# Editing a nanobody against a Ferrovibrio response regulator

The target was a response regulator from Ferrovibrio.

Target sequence: MPHTHMMMLAAQQPPKAAVVLVVEDDDLVRLMTVDYLESCGYLVLEADNAAKARAWFERQAIDLMFTDVQMPGDMDGIALAEWARANHPTVPVIVTSGVASELARYAAGLMMAKPYDLDAVHARIQAALGKRILPSG

Starting nanobody, numbered sequentially like the target: QVQLAETGGGLVQPGGARTLSCAASESNLRILLMGWYRQAPGKPRELVAEIYSNGKIKYGDSLKGRFTISRDNAANTVNLQMNNLAPEDTALYYCNAISYRGSTLYDYWGQGTQVTVSS

Computed backbone of the complex, before any changes:
């Protein structure tokens, strides 16, 4: 019986899981998103407002932030994305909204219109992370 | 179809205690939230307690301190420990669960179990 899995384990260590920060004020939507992305192999951090999201950036390295626009507190998701661009410019940010005027406000970055499939979120995260860590070719 | 099986209802004396239990029928269901609501005659259904799969807990406004919710995620089971019961706690208690499939949240309710507090 061929042991392709054993050959992979013997040949290399598993890569470190990418760290994804999910920012969403709705508890169920946030938990669903976190649960799904963890099943995809990410290390997922969560925040229910912009202040908690910014605190995560102070505590550890983050590979990508995925944020909804509509949130209570001192910043909405677009303001948070612009803060991240200014303070952590190497971290891609995906912004999602079901309101076209909000998406139009964030013309400078990666956007996802609602509604979306969670596997589409995973695909967009992979694409954004791939642009950061492109293999030669 | 997911079904929620409630147990533990019945008659209890004032000051008494009772544990309600609820189990979801499917073991592989991705359940994000389980909880309990209650409805007394002539009153709207109200939140008693809910617990998220990450351990976050919310209680209804007047119920914290007397009631304790706990969850076994592997068994998709939620328990509600009710202490120091009073006649005002008499109600039909409903189990609630929220799961997801794809990107859609699905809301499930049990048939309810009656708790009656009488002297």
């Amino acid at each position: 019986m061929p042991h392709t899995h054993m050959m992979m384990l013997a040949a290399q260590q598993p890569p470190k899981a990418a760290v994804v920060l999910v920012v969403e004020d709705d508890d169920l939507v946030r938990l669903m998103t976190v649960d799904y992305l963890e099943s995809c192999g990410y290390l997922v951090l969560e925040a229910d407002n912009a202040a908690k999201a910014r605190a995560w950036f102070e505590r550890q390295a983050i590979d990508l932030m995925f944020t909804d626009v509509q949130m209570p507190g001192d910043m909405d998701g677009i303001a948070l994305a612009e803060w991240a661009r200014a303070n952590h410019p190497t971290v891609p940010v995906i912004v999602t909204s079901g309101v076209a005027s909000e998406l139009a406000r964030y013309a400078a970055g990666l956007m996802m219109a609602k509604p979306y499939d969670l596997d589409a979120v995973h695909a967009r995260i992979q694409a954004a992370l791939g642009k950061r860590i492109l293999p030669s070719g | 179809q997911v079904q929620l099986a409630e147990t533990g209802g019945g008659l209890v004396q004032p000051g008494g205690a009772r544990t309600l239990s609820c189990a979801a029928s499917e073991s592989n269901l991705r359940i994000l939230l389980m909880g309990w609501y209650r409805q007394a005659p002539g009153k709207p259904r109200e939140l008693v307690a809910e617990i998220y799969s990450n351990g976050k807990i919310k209680y209804g406004d007047s119920l914290k301190g007397r009631f304790t919710i706990s969850r076994d995620n592997a068994a998709n089971t939620v328990n509600l420990q009710m202490n120091n019961l009073a006649p005002e706690d008499t109600a039909l208690y409903y189990c609630n669960a929220i799961s997801y499939r794809g990107s859609t949240l699905y809301d499930y309710w049990g048939q309810g179990t009656q708790v009656t507090v009488s002297s």

All structures and binding outcomes here were computed rather than measured.

## Step 1: T104K/L105S

In the binder's CDR3, T104 had no steady target contact, while L105 rested against target M32. The sequence containing T104K/L105S was predicted to bind far more loosely and was dropped. No reliable binding geometry emerged. Serine may have left M32 without a hydrophobic partner, although the lysine could also have contributed.

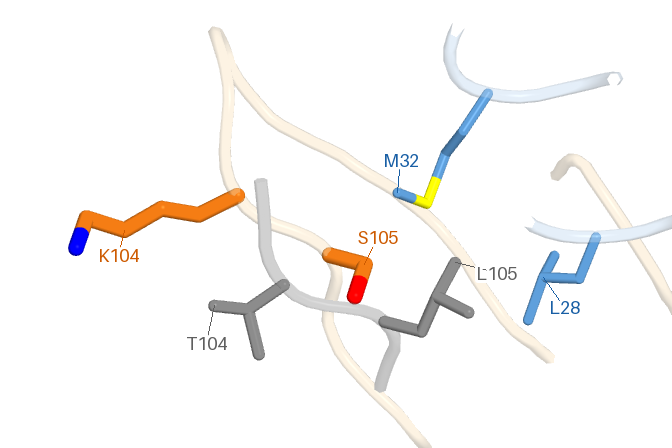
T104K/L105S near target L28 and M32, with old side chains gray, new ones orange and target residues blue. In every panel, a dashed line is a polar contact in that particular model; the text goes by what most predictions agree on, which may be fewer bonds.

## Step 2: Y100F/G102Q

Y100 in CDR3 lay against target M32, D35 and L118 and hydrogen-bonded to D35; G102 grazed L118. In the Y100F/G102Q variant, the binder's predicted hold was far weaker, and the baseline stood. The binder could not be placed confidently, perhaps because phenylalanine lacks tyrosine's hydrogen-bonding hydroxyl.

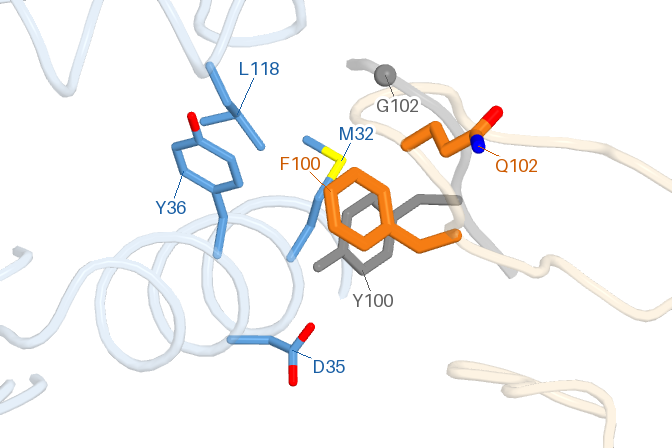
Y100F/G102Q beside target M32, D35, Y36 and L118.

## Step 3: L33Q/N54L

L33 in CDR1 contacted target L28, and N54 in CDR2 contacted target L31. The L33Q/N54L variant's modelled engagement faded, so neither edit was kept. Q33 only brushed L28, and L54 shifted to target V34. Binder L32 gained target D35, but Y52 lost L28 and K58 lost its salt bridge to target D27, suggesting a less favorable seating of CDR2.

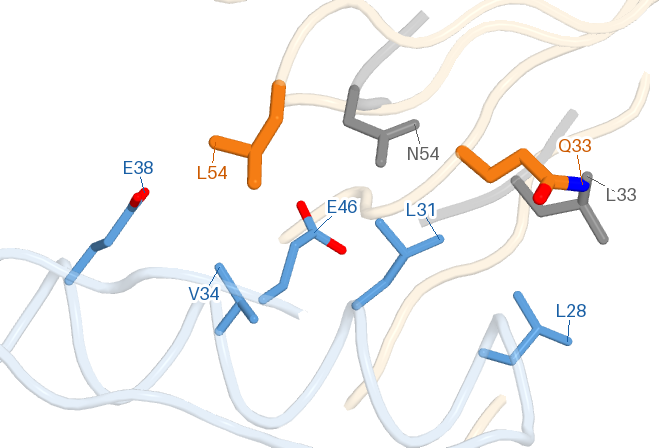
L33Q/N54L among target L28, L31, V34, E38 and E46.

## Step 4: S53R/Y100F

S53 in CDR2 skimmed target L31, while Y100 hydrogen-bonded to target D35. With S53R/Y100F, the predicted complex weakened sharply, and the pair was discarded. No dependable pose was found. The recurrence of Y100F cast suspicion on the missing hydroxyl without clearing the bulky arginine.

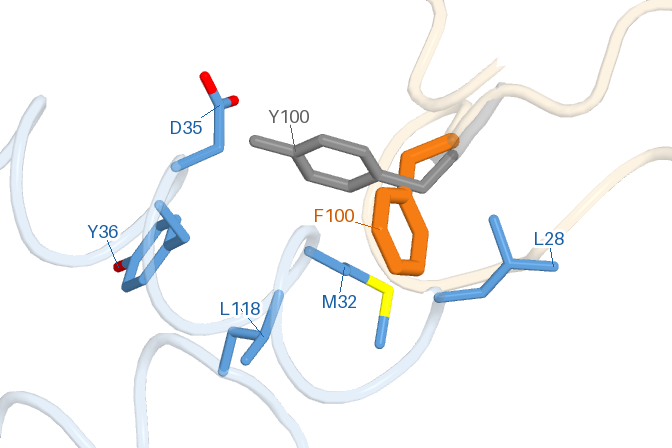
Y100F overlaid on the baseline pose, with target L28, M32, D35, Y36 and L118.

## Step 5: Y100Q/S103L

These edits replaced the Y100 ring on target M32 and the CDR3 residue S103, which hydrogen-bonded to the backbone of target Y116 and L118. The resulting sequence was predicted to bind much more loosely, leaving the baseline unchanged. Its placement was uncertain; losing either aromatic packing or the serine hydroxyl could have been responsible.

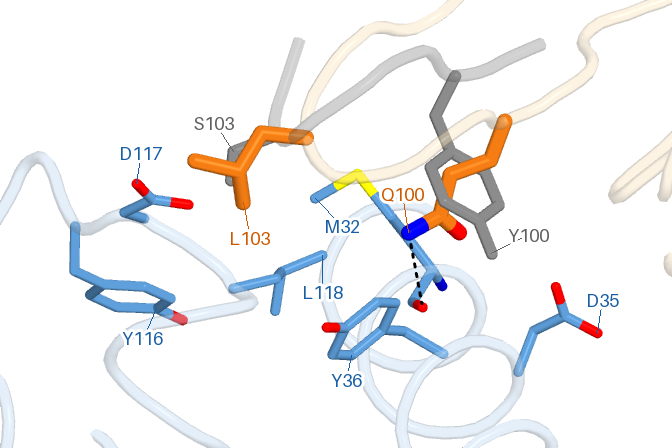
Y100Q/S103L near target M32, D35, Y116 and L118.

## Step 6: K56N/S103F

K56 in CDR2 formed a salt bridge with target D27 near the like-charged target R30, and S103 bonded to the target backbone. In the K56N/S103F variant, the computed hold was much weaker, and both edits were rejected. No convincing pose remained. Any relief of repulsion was presumably outweighed by the lost charge pair or phenylalanine's bulk.

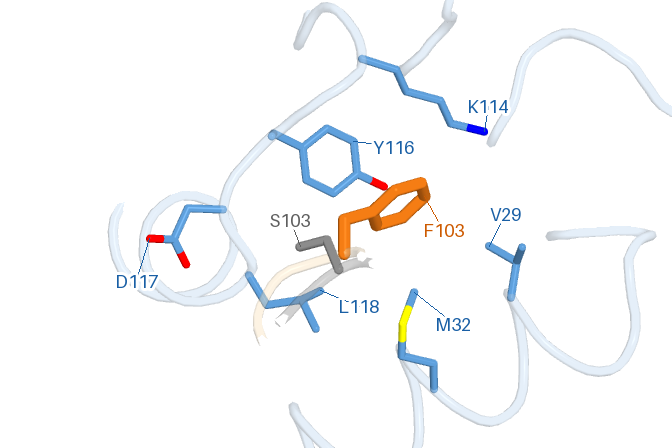
S103F beside target V29, M32, Y116 and L118.

## Step 7: R30K/L33S

In CDR1, binder R30 formed a salt bridge with target D35, and L33 leaned on target L28. The R30K/L33S variant's predicted engagement intensified, and it became the baseline. K30 kept the bridge and also packed against D35, while S33 scarcely reached L28. Binder N54 gained a hydrogen bond to target E46, and K56 and L105 gained packing against target D27 and L28, respectively. The smaller side chains may have let the loops settle closer.

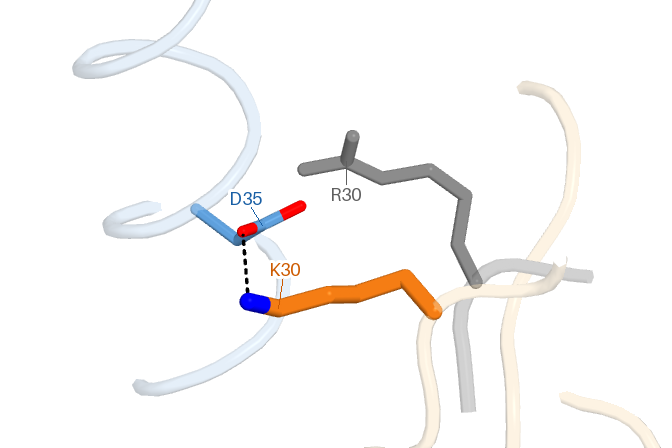
R30K beside target D35.

## Step 8: I98V/D107S

In CDR3, I98 touched target L28, whereas D107 had no steady partner. Owing to I98V/D107S, the modelled complex strengthened, and both edits were carried forward. V98 still met L28 and S107 stayed free, so the contacts did not explain the gain. Removing a negative charge may have suited this acidic site.

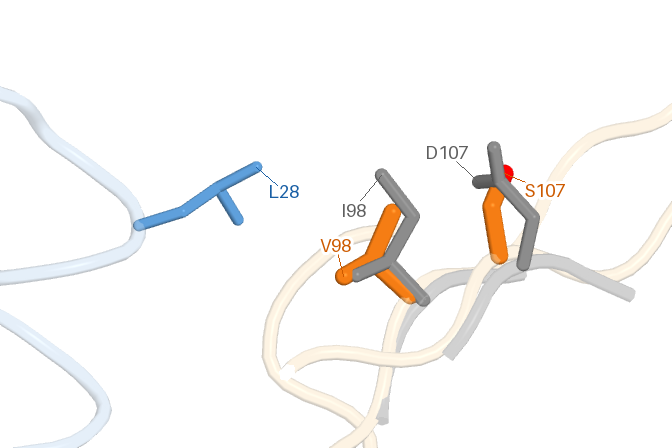
I98V/D107S with target L28.

## Step 9: R101S/G102R

R101 in CDR3 made no lasting target contact, and G102 only grazed target L118. The sequence containing R101S/G102R was predicted to bind more tightly and became the baseline. The arginine had effectively moved one position along, yet S101 found no partner and R102 merely brushed L118, leaving the improvement unexplained.

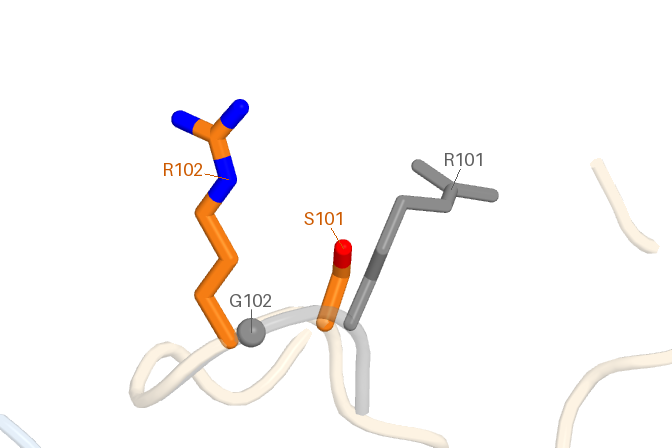
R101S/G102R, with no target residue near enough to draw.

## Step 10: L32I/V98A

Binder L32 in CDR1 covered target L31 and M32, and V98 met target L28. In the L32I/V98A variant, the predicted hold was far weaker, so the baseline stayed. Both positions kept their partners, and I32 added L28. Binder Y52 gained a hydrogen bond to target D27, but K56 lost its packing there, and S103 switched its backbone bond from target L118 to Y116. Altered branching or alanine's smaller surface may have disturbed the fit.

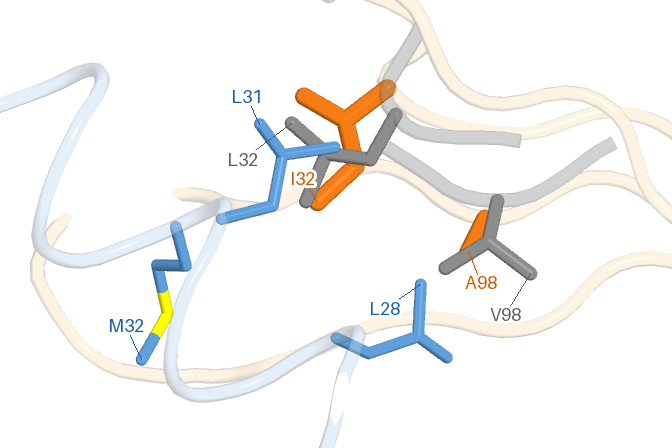
L32I/V98A against target L28, L31 and M32.

## Step 11: K30R/L105S

Binder K30 paired with target D35, while L105 spanned target L28 and M32. With K30R/L105S, the computed complex weakened greatly, and the edits were set aside. As in step 1, no trustworthy pose emerged. Since the starting design had accommodated arginine, losing the hydrophobic leucine seemed the likelier cause.

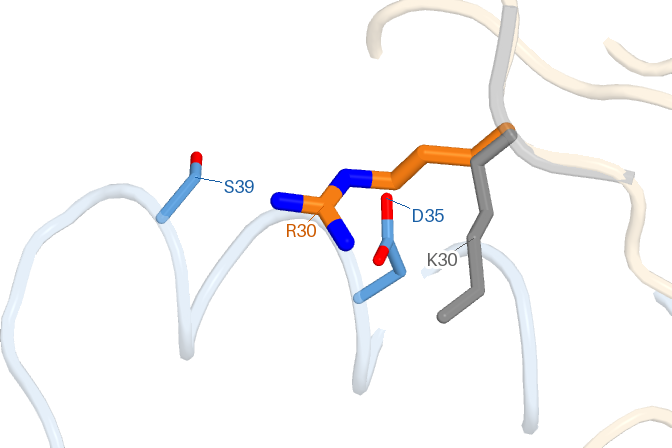
K30R overlaid on the baseline pose, near target D35 and S39.

## Step 12: Y52D/Y100L

Y52 in CDR2 lay across target D27, L28 and L31. Y100, besides its packing, now hydrogen-bonded to both target D35 and the Y36 backbone. The sequence containing Y52D/Y100L was predicted to bind far more loosely and was dropped. Its geometry was unresolved. Aspartate plausibly repelled D27, and leucine could not supply tyrosine's side-chain hydrogen bonds.

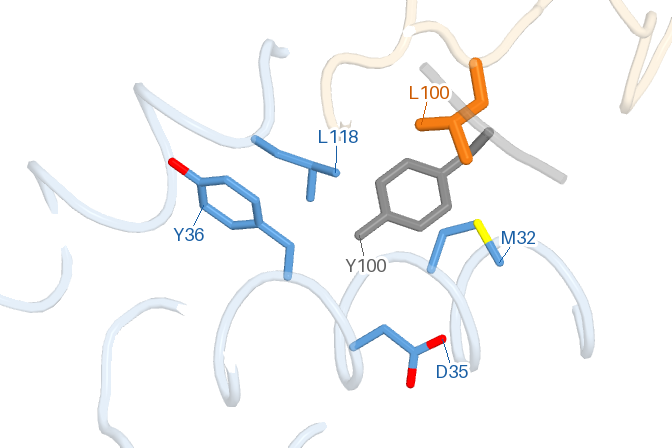
Y100L near target M32, D35, Y36 and L118.

## Step 13: Y52W/S103G

Binder Y52 covered target D27, L28 and L31, while S103 nestled against target L118 and bonded to its backbone. In the Y52W/S103G variant, the modelled hold was much weaker, and the baseline remained. W52 missed L28, and G103 made only glancing contacts. Binder Y100 gained packing against target Y36, but N54 lost its bond to target E46 and K56 a salt bridge to target D48. The larger ring may have displaced CDR2 while glycine loosened CDR3.

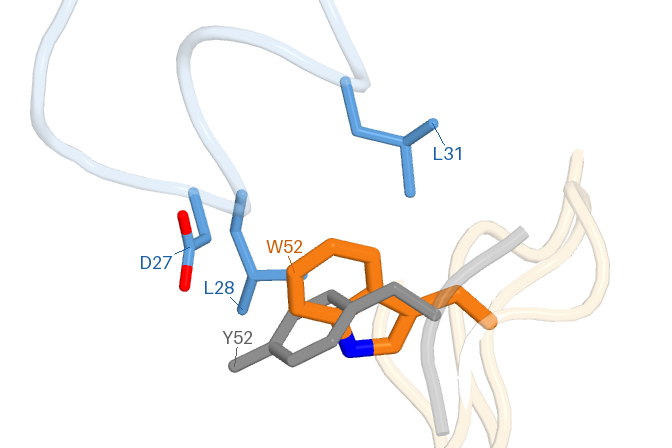
Y52W beside target D27, L28 and L31.

## Step 14: Y52K/Y100K

Lysines replaced binder Y52, on target L28 and L31, and Y100, on target M32 and L118. The variant's predicted engagement faded steeply, and it was discarded. No credible pose formed. Although target D27 and D35 lay nearby, positive charge apparently could not substitute for the two rings' broad packing.

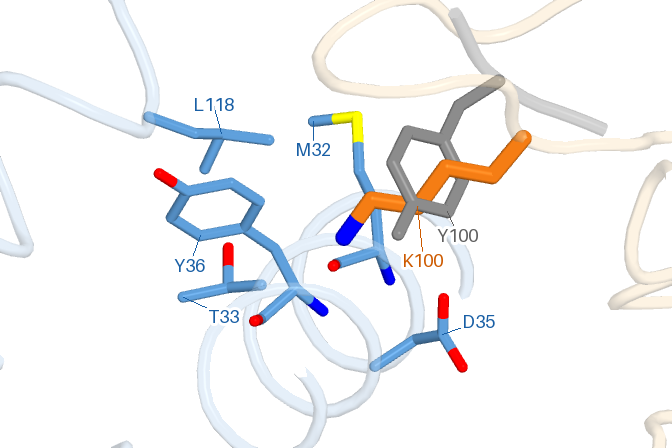
Y100K overlaid on the baseline pose, with target M32, D35, Y36 and L118.

## Step 15: S103Y/L105I

Binder S103 bonded to the backbone of target L118, and L105 contacted target L28 and M32. Owing to S103Y/L105I, the predicted complex weakened greatly, and neither edit was retained. I105 kept both partners and added target V29, but Y103 lay against target D117 without the backbone bond, and binder K56 lost its bridge to target D48. The preserved packing at 105 made the serine replacement the stronger suspect.

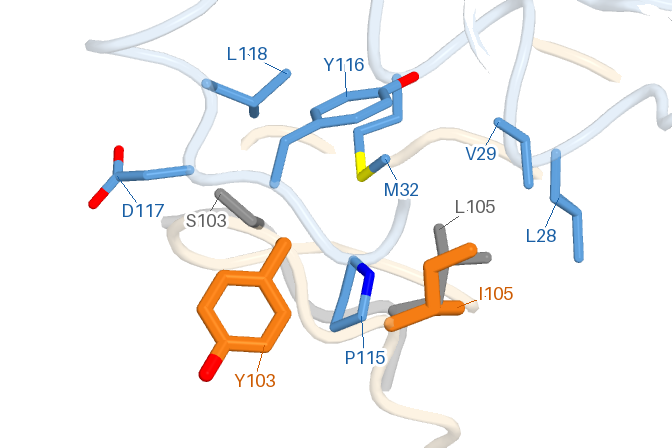
S103Y/L105I among target L28, V29, M32, D117 and L118.

## Step 16: L32I/S103M

Binder L32 rested on target L31 and M32, and S103 held the backbone of target L118. The sequence containing L32I/S103M was predicted to bind much more loosely and was rejected. I32 again added target L28, while M103 met target Y116 and D117 without a hydrogen bond. Either edit could have been costly, since every earlier change at these positions had accompanied a large loss.

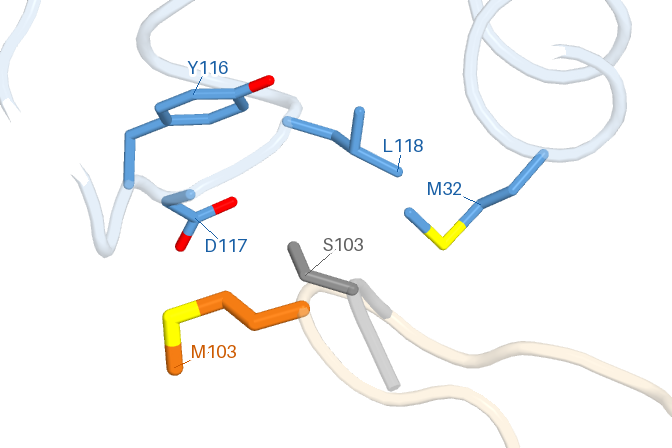
S103M near target M32, Y116, D117 and L118.

## The resulting design

The best design came from step 9 and carried R30K/L33S/I98V/R101S/G102R/D107S. It was predicted to bind far better than the start, with moderate confidence in its modelled interface.

Final sequence: QVQLAETGGGLVQPGGARTLSCAASESNLKILSMGWYRQAPGKPRELVAEIYSNGKIKYGDSLKGRFTISRDNAANTVNLQMNNLAPEDTALYYCNAVSYSRSTLYSYWGQGTQVTVSS

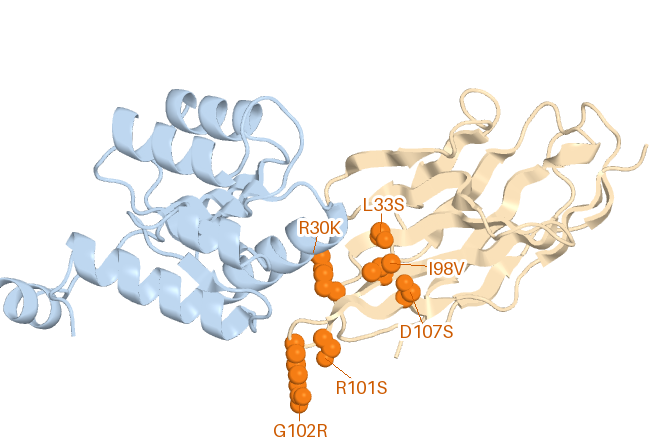
The final complex, with the target pale blue, the binder pale orange and side chains differing from the start as orange spheres.

## What this target wants from a binder

The predictions favored hydrophobic cover for the target's helical L28, L31 and M32, supplied by binder L32, V98, L105 and the rings of Y52 and Y100. Around that patch they favored positive partners for acidic residues: K30 for target D35, K56 for target D27 and D48, and K58 for D27. Hydrogen bonds completed the fit, from N54 to target E46, Y100 to target D35 and the Y36 backbone, and the small S103 to the target L118 backbone.

Because edits came in pairs, individual effects remained inferences. The predictions argued against replacing either tyrosine, even with another aromatic, exchanging S103 for glycine or a bulky residue, making position 105 polar, or placing isoleucine at 32. Gains came from conservative or peripheral edits that preserved the central contacts.